Designing an antibody against a bacterial HPt domain

The target is an HPt (histidine phosphotransfer) domain-containing protein from a Rhodospirillaceae bacterium.

Target sequence: MASEPGPAIDLDHLGIYTQGNRDLELELLTMFLPNAQGYVDAMAEQAEVVHDSEAWWMSAHSLKGVSLGVGAGQLAELAEAAELLRDGAAHRRQEQIAALRSALERVRRFVAELG

The binder is an antibody Fv, numbered sequentially along each of its heavy and light chains.

Starting design: VH: QVQLVQSGAEVKKPGSSVKVSCKASGGSKIYNRISWVRQAPGQGLEWMGWIIINVEAANYAQKFQGRVIITADESSNTAYMELNSLKSEDTAVYYCAKHYSYWFDSDSDSDSGRFLIWGQGTMVTVSS VL: DIVLTQTPLSLPVSLGDQASISCRSSQSIDEFFGFNYLHWYLQKPGQSPKLLIYKASNRASGVPDRFSGSGSGTDFTLKISRVEAEDLGVYFCSQLSLSSPVTFGAGTKLELK

The predicted pose of the binder on its target:
Amino acid sequence: MASEPGPAIDLDHLGIYTQGNRDLELELLTMFLPNAQGYVDAMAEQAEVVHDSEAWWMSAHSLKGVSLGVGAGQLAELAEAAELLRDGAAHRRQEQIAALRSALERVRRFVAELG
Amino acid sequence: QVQLVQSGAEVKKPGSSVKVSCKASGGSKIYNRISWVRQAPGQGLEWMGWIIINVEAANYAQKFQGRVIITADESSNTAYMELNSLKSEDTAVYYCAKHYSYWFDSDSDSDSGRFLIWGQGTMVTVSS
Amino acid sequence: DIVLTQTPLSLPVSLGDQASISCRSSQSIDEFFGFNYLHWYLQKPGQSPKLLIYKASNRASGVPDRFSGSGSGTDFTLKISRVEAEDLGVYFCSQLSLSSPVTFGAGTKLELK
Repeated sequence: MASEPGPAIDLDHLGIYTQGNRDLELELLTMFLPNAQGYVDAMAEQAEVVHDSEAWWMSAHSLKGVSLGVGAGQLAELAEAAELLRDGAAHRRQEQIAALRSALERVRRFVAELG
Repeated sequence: QVQLVQSGAEVKKPGSSVKVSCKASGGSKIYNRISWVRQAPGQGLEWMGWIIINVEAANYAQKFQGRVIITADESSNTAYMELNSLKSEDTAVYYCAKHYSYWFDSDSDSDSGRFLIWGQGTMVTVSS
Repeated sequence: DIVLTQTPLSLPVSLGDQASISCRSSQSIDEFFGFNYLHWYLQKPGQSPKLLIYKASNRASGVPDRFSGSGSGTDFTLKISRVEAEDLGVYFCSQLSLSSPVTFGAGTKLELK
């Protein structure tokens, strides 16, 4: 049997802060999603502006931080990879945006199924 | 299973350079972080840097900045480490190591976390 | 950077002895915020390092139950309840995280008296 990837959100991690309160978990994740989407959308715009590497890095860094906070491990790792593309090739930035969008959709589905 | 296969042993003259390859198989294609670590005879492990293959972005240990170039070929899932201006003290076994990630590599033998899976090592001997 | 300090650096034993190896971290190992983990690797003579214990206390596949890891924060311990010949080699602690470079302890050589 092939192994499955880890969950979109590590609820044991998030549970440290929520103590298992499902309503609080949903509130935090519902606030997280539009913020995370905003950082990814900003990065997509910044990928089109060839030399705005600081704005790209700041958006990626912020996404990494909020993702770690809620236990979104895959997003956090992809955001770290995005930070490293600060001065990277434009096509690599575009590929990273696609990966980030896919991972964020996994989180969105997870949150929808949780509620 | 993630597996790493490195290129063969090399004997080099001082002042030359060496390029060691590390082919990864069995893991995720979208997040392959490979570290390079060397071990001189009888000594401990010395981290040199890492690369994320599909991003082609590298990070270097300060000691090796300017002497090491870590690159990758995404299509063959292979990382490379090139060490320039070789000296006799660069004689060592050079390892590549994959950063296993639960979220990408789906290894049922681990629950969560990140750890290293090591290649077989490449002996590089620098002698006059 | 996180510095890992192993003690002892050399551990001479007789077969059947108990053995204990310490790894101290310069900063707390924070699994929750950094996804930072303390691992133990064994390098047998002539071989590459192999994962022995992950996340401080979990045995890797195929590792005998005479090996145990414990600790949290800054202080970690690897114990071998009865040393066998196949256990000889160099033990390294290591940490991996999203927020810091990979670091290794200096190693502890487990060797016969």

The site covers the target's N-terminal loop and a helical surface that includes H13, L68, E77, E80, L84 and R92. All structures and effects here come from comparing computed models, and none is measured.

1. Problem: How does the starting design, our first lead, respond to heavy S101D, Y102F and W103F in CDR-H3? Solution: The mutant is predicted to be neutral, so the lead stays. Heavy D101 trades a hydrogen bond to target E77 for a nearby like charge, and F102 keeps target P7 but loses G6. Heavy F103 gains hydrogen bonds involving the backbone with target G6 and Q74, which may offset those costs.

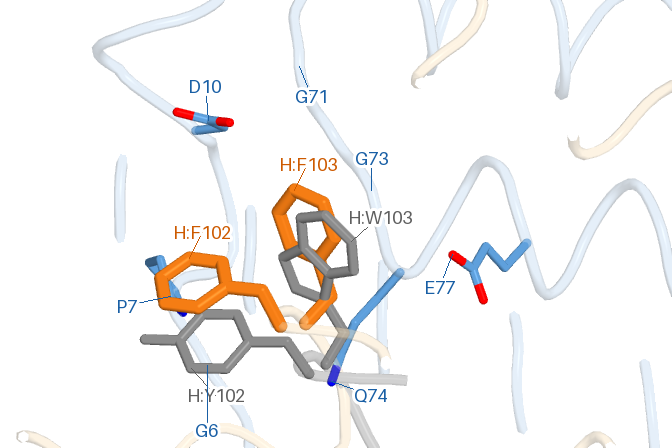
Heavy W103F and Y102F near target G6, P7 and Q74, with old side chains gray, new ones orange and target residues blue. These views use one predicted model apiece and draw its polar contacts as dashes; some don't hold up in repeat predictions, and the text doesn't count them.

2. Problem: What follows from heavy V55G in CDR-H2, with S101L and Y102F in CDR-H3? Solution: The mutant scores far below the current lead. No reliable binding mode emerges, so only the old contacts offer clues. Glycine removes the side chain resting on target L85, and leucine cannot hydrogen-bond to target E77. Y102F also appeared in the neutral mutant, making it a weaker suspect.

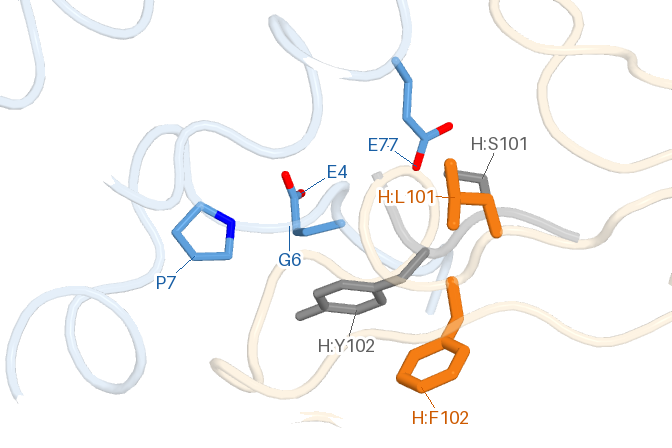
Heavy Y102F and S101L with target G6, P7 and E77.

3. Problem: Does CDR-H2 accept the acidic swaps heavy N54D and V55E? Solution: Predicted affinity is far lower. The model cannot place this mutant with confidence. In the lead, heavy N54 makes a backbone hydrogen bond with target R92, and V55 lies against target L85. A charge beside that leucine is plausibly costly, though neither swap is tested alone.

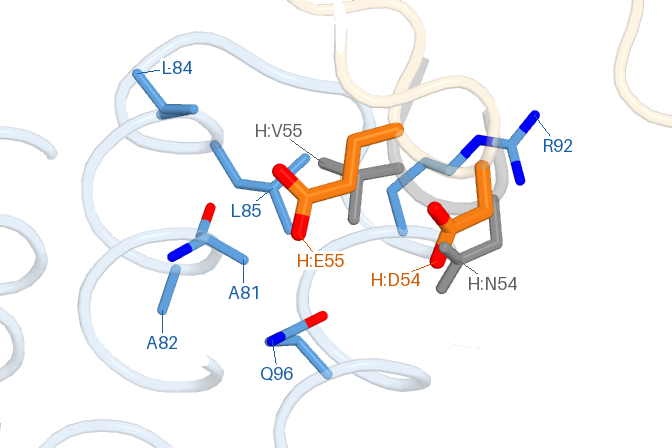
Heavy V55E and N54D near target L84, L85 and R92.

4. Problem: How do heavy E56G in CDR-H2 and W103Y and R114F in CDR-H3 fare? Solution: The mutant underperforms in silico. Its placement is uncertain. The swaps remove the salt bridges from heavy E56 to target R92 and from heavy R114 to target E77, and replace the ring lying over target G6, G73 and Q74. Their separate costs are unknown.

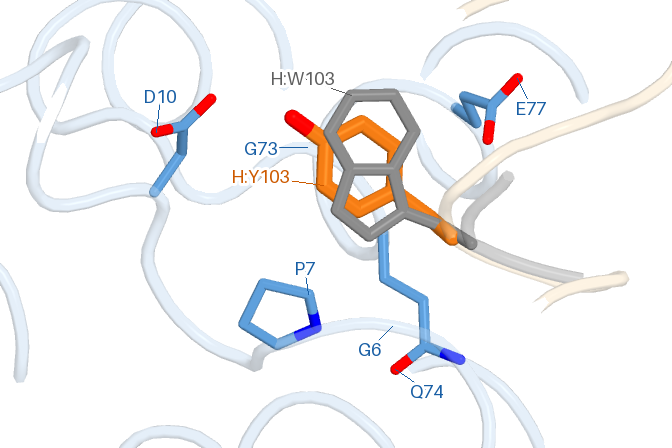
Heavy W103Y near target G6, G73 and Q74.

5. Problem: What about heavy I52R in CDR-H2, with F104L and S106R in CDR-H3? Solution: The combination is predicted to be strongly deleterious. No dependable complex is modelled. In the lead, heavy I52 touches target A81, F104 covers Q74, E77 and L78, and S106 meets S3 and E4. A long, charged arginine may fit poorly against the small, nonpolar A81.

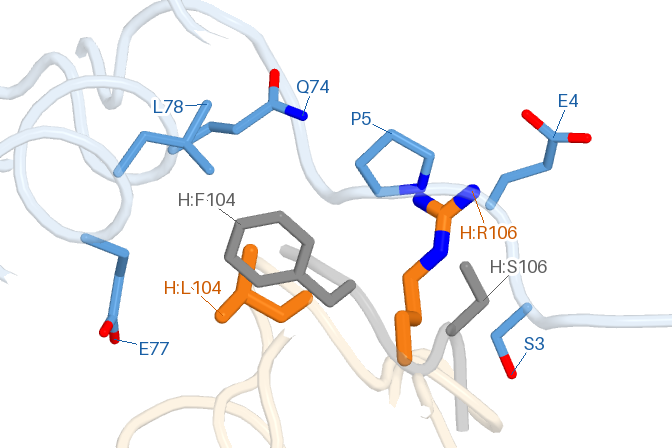
Heavy S106R and F104L with target S3, E4, Q74, E77 and L78.

6. Problem: What happens with heavy F104D in CDR-H3 and light F32G in CDR-L1? Solution: The mutant far outperforms the current lead in silico and replaces it. Heavy D104 gives up target Q74, E77 and L78, while light G32 leaves target H13 and I16 and only grazes Y17. The antibody shifts: heavy Y31 gains a hydrogen bond to target E80, I52 reaches L84 and Y102 moves onto G73, although S101 loses its bond to E77. Removing one or both rings may allow a better overall fit.

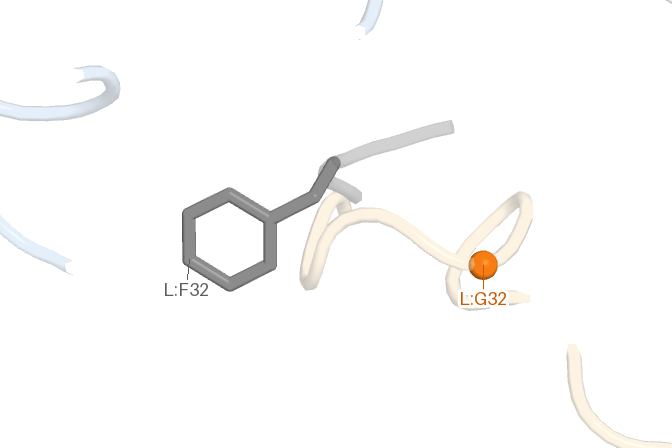
Light F32G with the designs superimposed and no target residue close enough to draw.

7. Problem: Where do heavy Y31R, I52Y and W103Y, one in each heavy CDR, take the design? Solution: Predicted affinity falls far below the current lead's. The model settles on no clear arrangement. In the lead, heavy Y31 lies on target E77 and A81 and bonds to E80, I52 touches A81 and L84, and W103 spans P5, Q74, L78 and A103. Tyrosine may crowd position 52, or replacing either ring may spoil the fit.

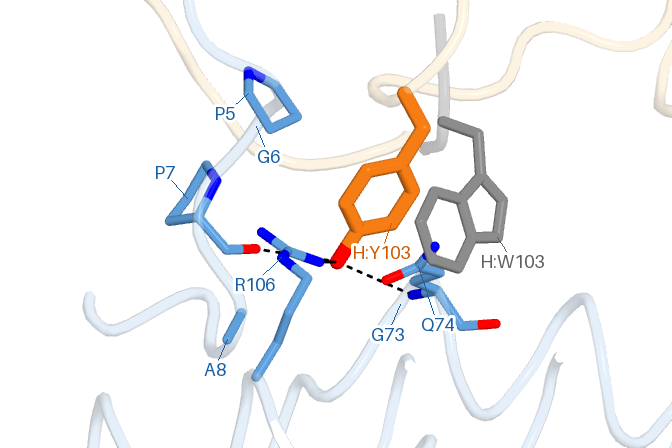
Heavy W103Y near target P5, Q74 and R106.

8. Problem: How do heavy S101R and D107Q in CDR-H3 combine with light L98Y in CDR-L3? Solution: The mutant scores below the current lead. Heavy R101 gains a salt bridge to target E80 and a backbone hydrogen bond with E77, while Q107 stays peripheral. However, heavy Y31 switches its hydrogen bond from target E80 to E77, Y102 loses Q74, and light Y98 keeps L68 but drops K64 and E80. The new salt bridge apparently fails to repay these disturbances.

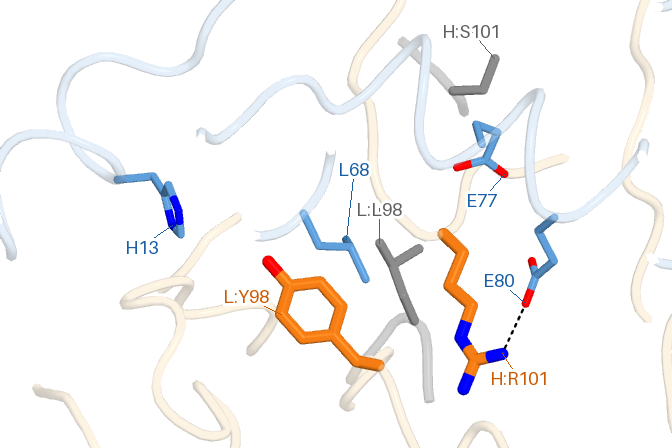
Light L98Y and heavy S101R near target L68, E77 and E80, with the designs superimposed.

9. Problem: What is the effect of heavy I52V and E56Q in CDR-H2, with S112P in CDR-H3? Solution: The swaps are predicted to be advantageous, and this mutant becomes the current lead. Heavy V52 keeps target L84 but releases A81, and Q56 merely brushes R92, so that salt bridge looks dispensable. Position 112 has no stable target contact before or after. The contacts do not explain the gain, though proline might stiffen the loop.

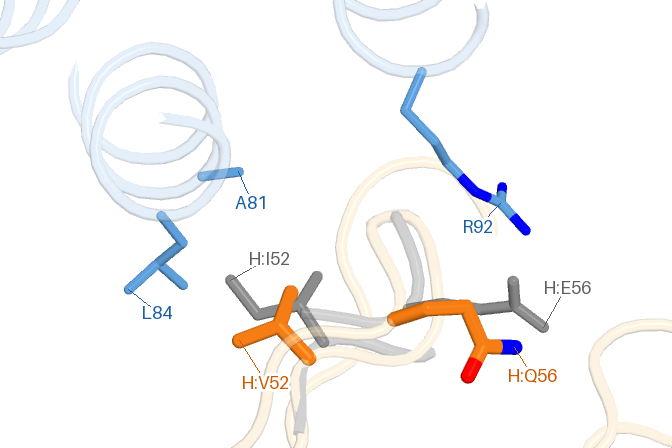
Heavy I52V and E56Q with target A81, L84 and R92.

10. Problem: How does the design take heavy S101Y and D107G in CDR-H3, plus light F33L in CDR-L1? Solution: It underperforms by a wide margin in silico. No trustworthy pose is found. In the lead, light F33 rests on target H13, L68 and G69, a surface leucine may cover less well. Both heavy positions make only glancing contact, but tyrosine could crowd target E77 and glycine could loosen the loop.

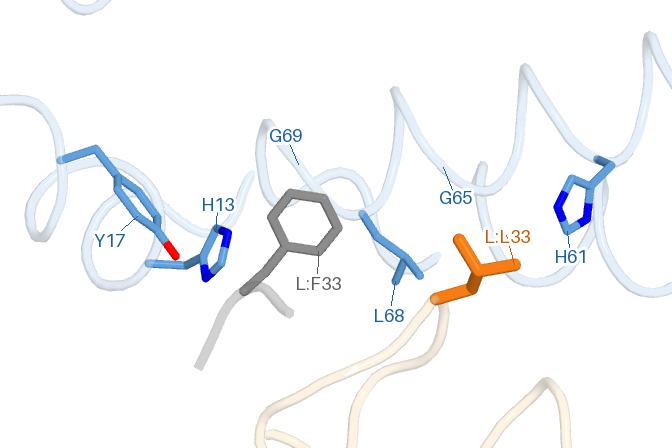
Light F33L near target H13, L68 and G69, with the designs superimposed.

11. Problem: What comes of heavy R33K in CDR-H1, with D105N and S108T in CDR-H3? Solution: The swaps are predicted to be tolerated, without displacing the lead. Heavy K33 preserves the salt bridge to target E80, N105 loses a backbone hydrogen bond with G6, and T108 drifts from P7. Heavy W50 gains target E80 and light L98 gains A76, while light F33 loses L68 and G69. These changes seem to cancel.

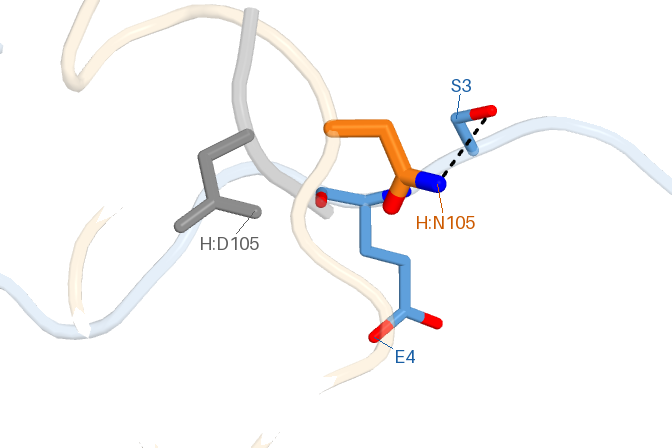
Heavy D105N beside target S3 and E4.

12. Problem: And heavy R33N in CDR-H1, paired with light G32L in CDR-L1? Solution: The pair is predicted to be severely damaging. Its binding mode is unresolved. Short, uncharged asparagine cannot keep the salt bridge to target E80 that arginine and lysine both make. Leucine also restores bulk at light 32, near target Y17. Either could be responsible.

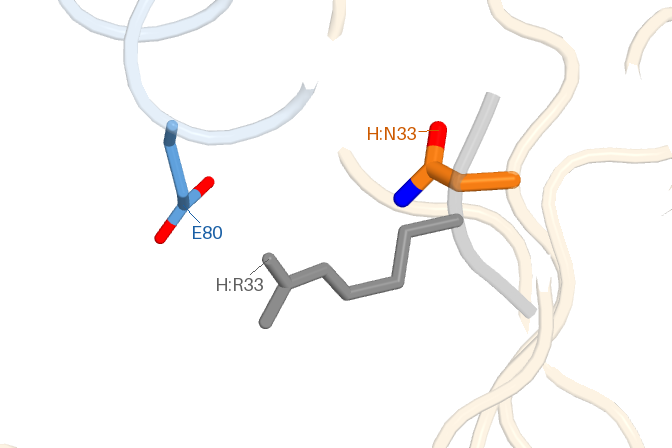
Heavy R33N with target E80, with the designs superimposed.

13. Problem: How does heavy R33K do alongside light F33Y in CDR-L1 and L98F in CDR-L3? Solution: Predicted affinity is higher, and all these swaps carry forward. Heavy K33 holds target E80, light F98 stays on L68, and heavy Y31 gains L78. Light Y33 leaves target H13 but keeps L68 and G69, and hydrogen-bonds to the backbone of G65. Tyrosine's hydroxyl suits an accessible backbone, although no swap earns sole credit.

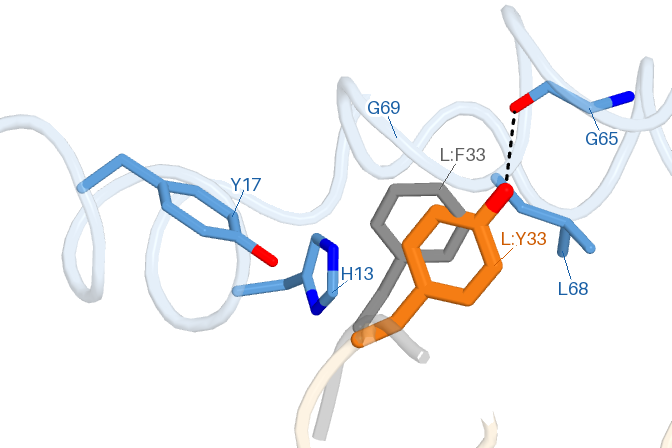
Light F33Y near target H13, G65, L68 and G69.

14. Problem: What do heavy Y102S and D105T do in CDR-H3? Solution: The mutant scores below the current lead, which is retained. Heavy S102 keeps the backbone hydrogen bonds with target Q74 and E77 but no longer packs against G73 or E77, and T105 remains marginal. Heavy Y31 loses target L78. New contacts from heavy R114 to target E80 and light F98 to K64 and A76 apparently cannot replace the ring.

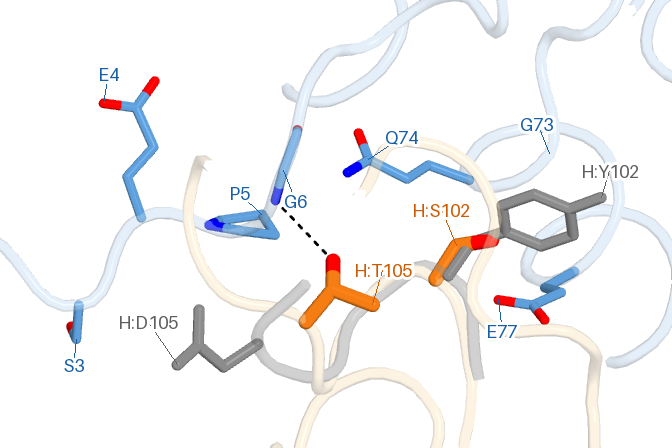
Heavy Y102S and D105T with target E4, G73, Q74 and E77.

The best design overall is mutant 13, which scores far above the start and has a confidently predicted interface. It carries heavy R33K, I52V, E56Q, F104D and S112P, and light F32G, F33Y and L98F.

Final design: VH: QVQLVQSGAEVKKPGSSVKVSCKASGGSKIYNKISWVRQAPGQGLEWMGWIVINVQAANYAQKFQGRVIITADESSNTAYMELNSLKSEDTAVYYCAKHYSYWDDSDSDSDPGRFLIWGQGTMVTVSS VL: DIVLTQTPLSLPVSLGDQASISCRSSQSIDEGYGFNYLHWYLQKPGQSPKLLIYKASNRASGVPDRFSGSGSGTDFTLKISRVEAEDLGVYFCSQLSFSSPVTFGAGTKLELK

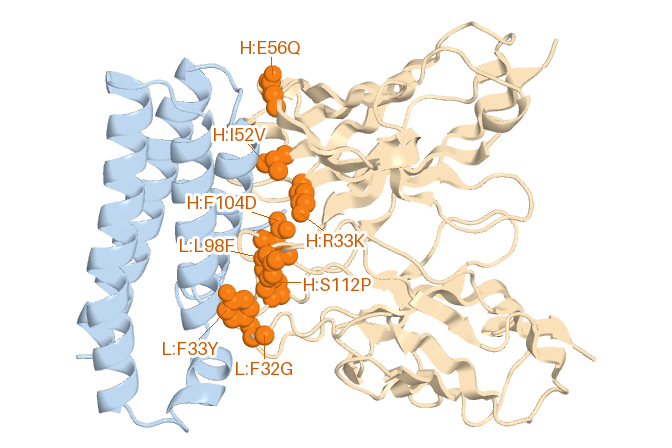
The final complex, with the target pale blue, the binder pale orange and side chains that differ from the start as orange spheres.

For this target, the predictions favor aromatic rings at heavy 31, 102 and 103, covering the helix from target G73 to A81, and a lysine or arginine at heavy 33 to pair with target E80. Target L84 and L85 suit nonpolar partners: heavy W50 and compact side chains at heavy 52 and 55. Target R92 is met by heavy N54 and framework E74, with no need for a charge at heavy 56. Around target G65, L68 and G69, the models favor light Y33, F35 and F98. They also prefer glycine at light 32 together with aspartate at heavy 104.

The predictions argue against bulk at heavy 52, heavy 101 and light 32, glycine or glutamate at heavy 55, tyrosine at heavy 103, and losing the charge at heavy 33 or the rings at heavy 102 and light 33. Every mutant combines several swaps, so each of these preferences remains an inference.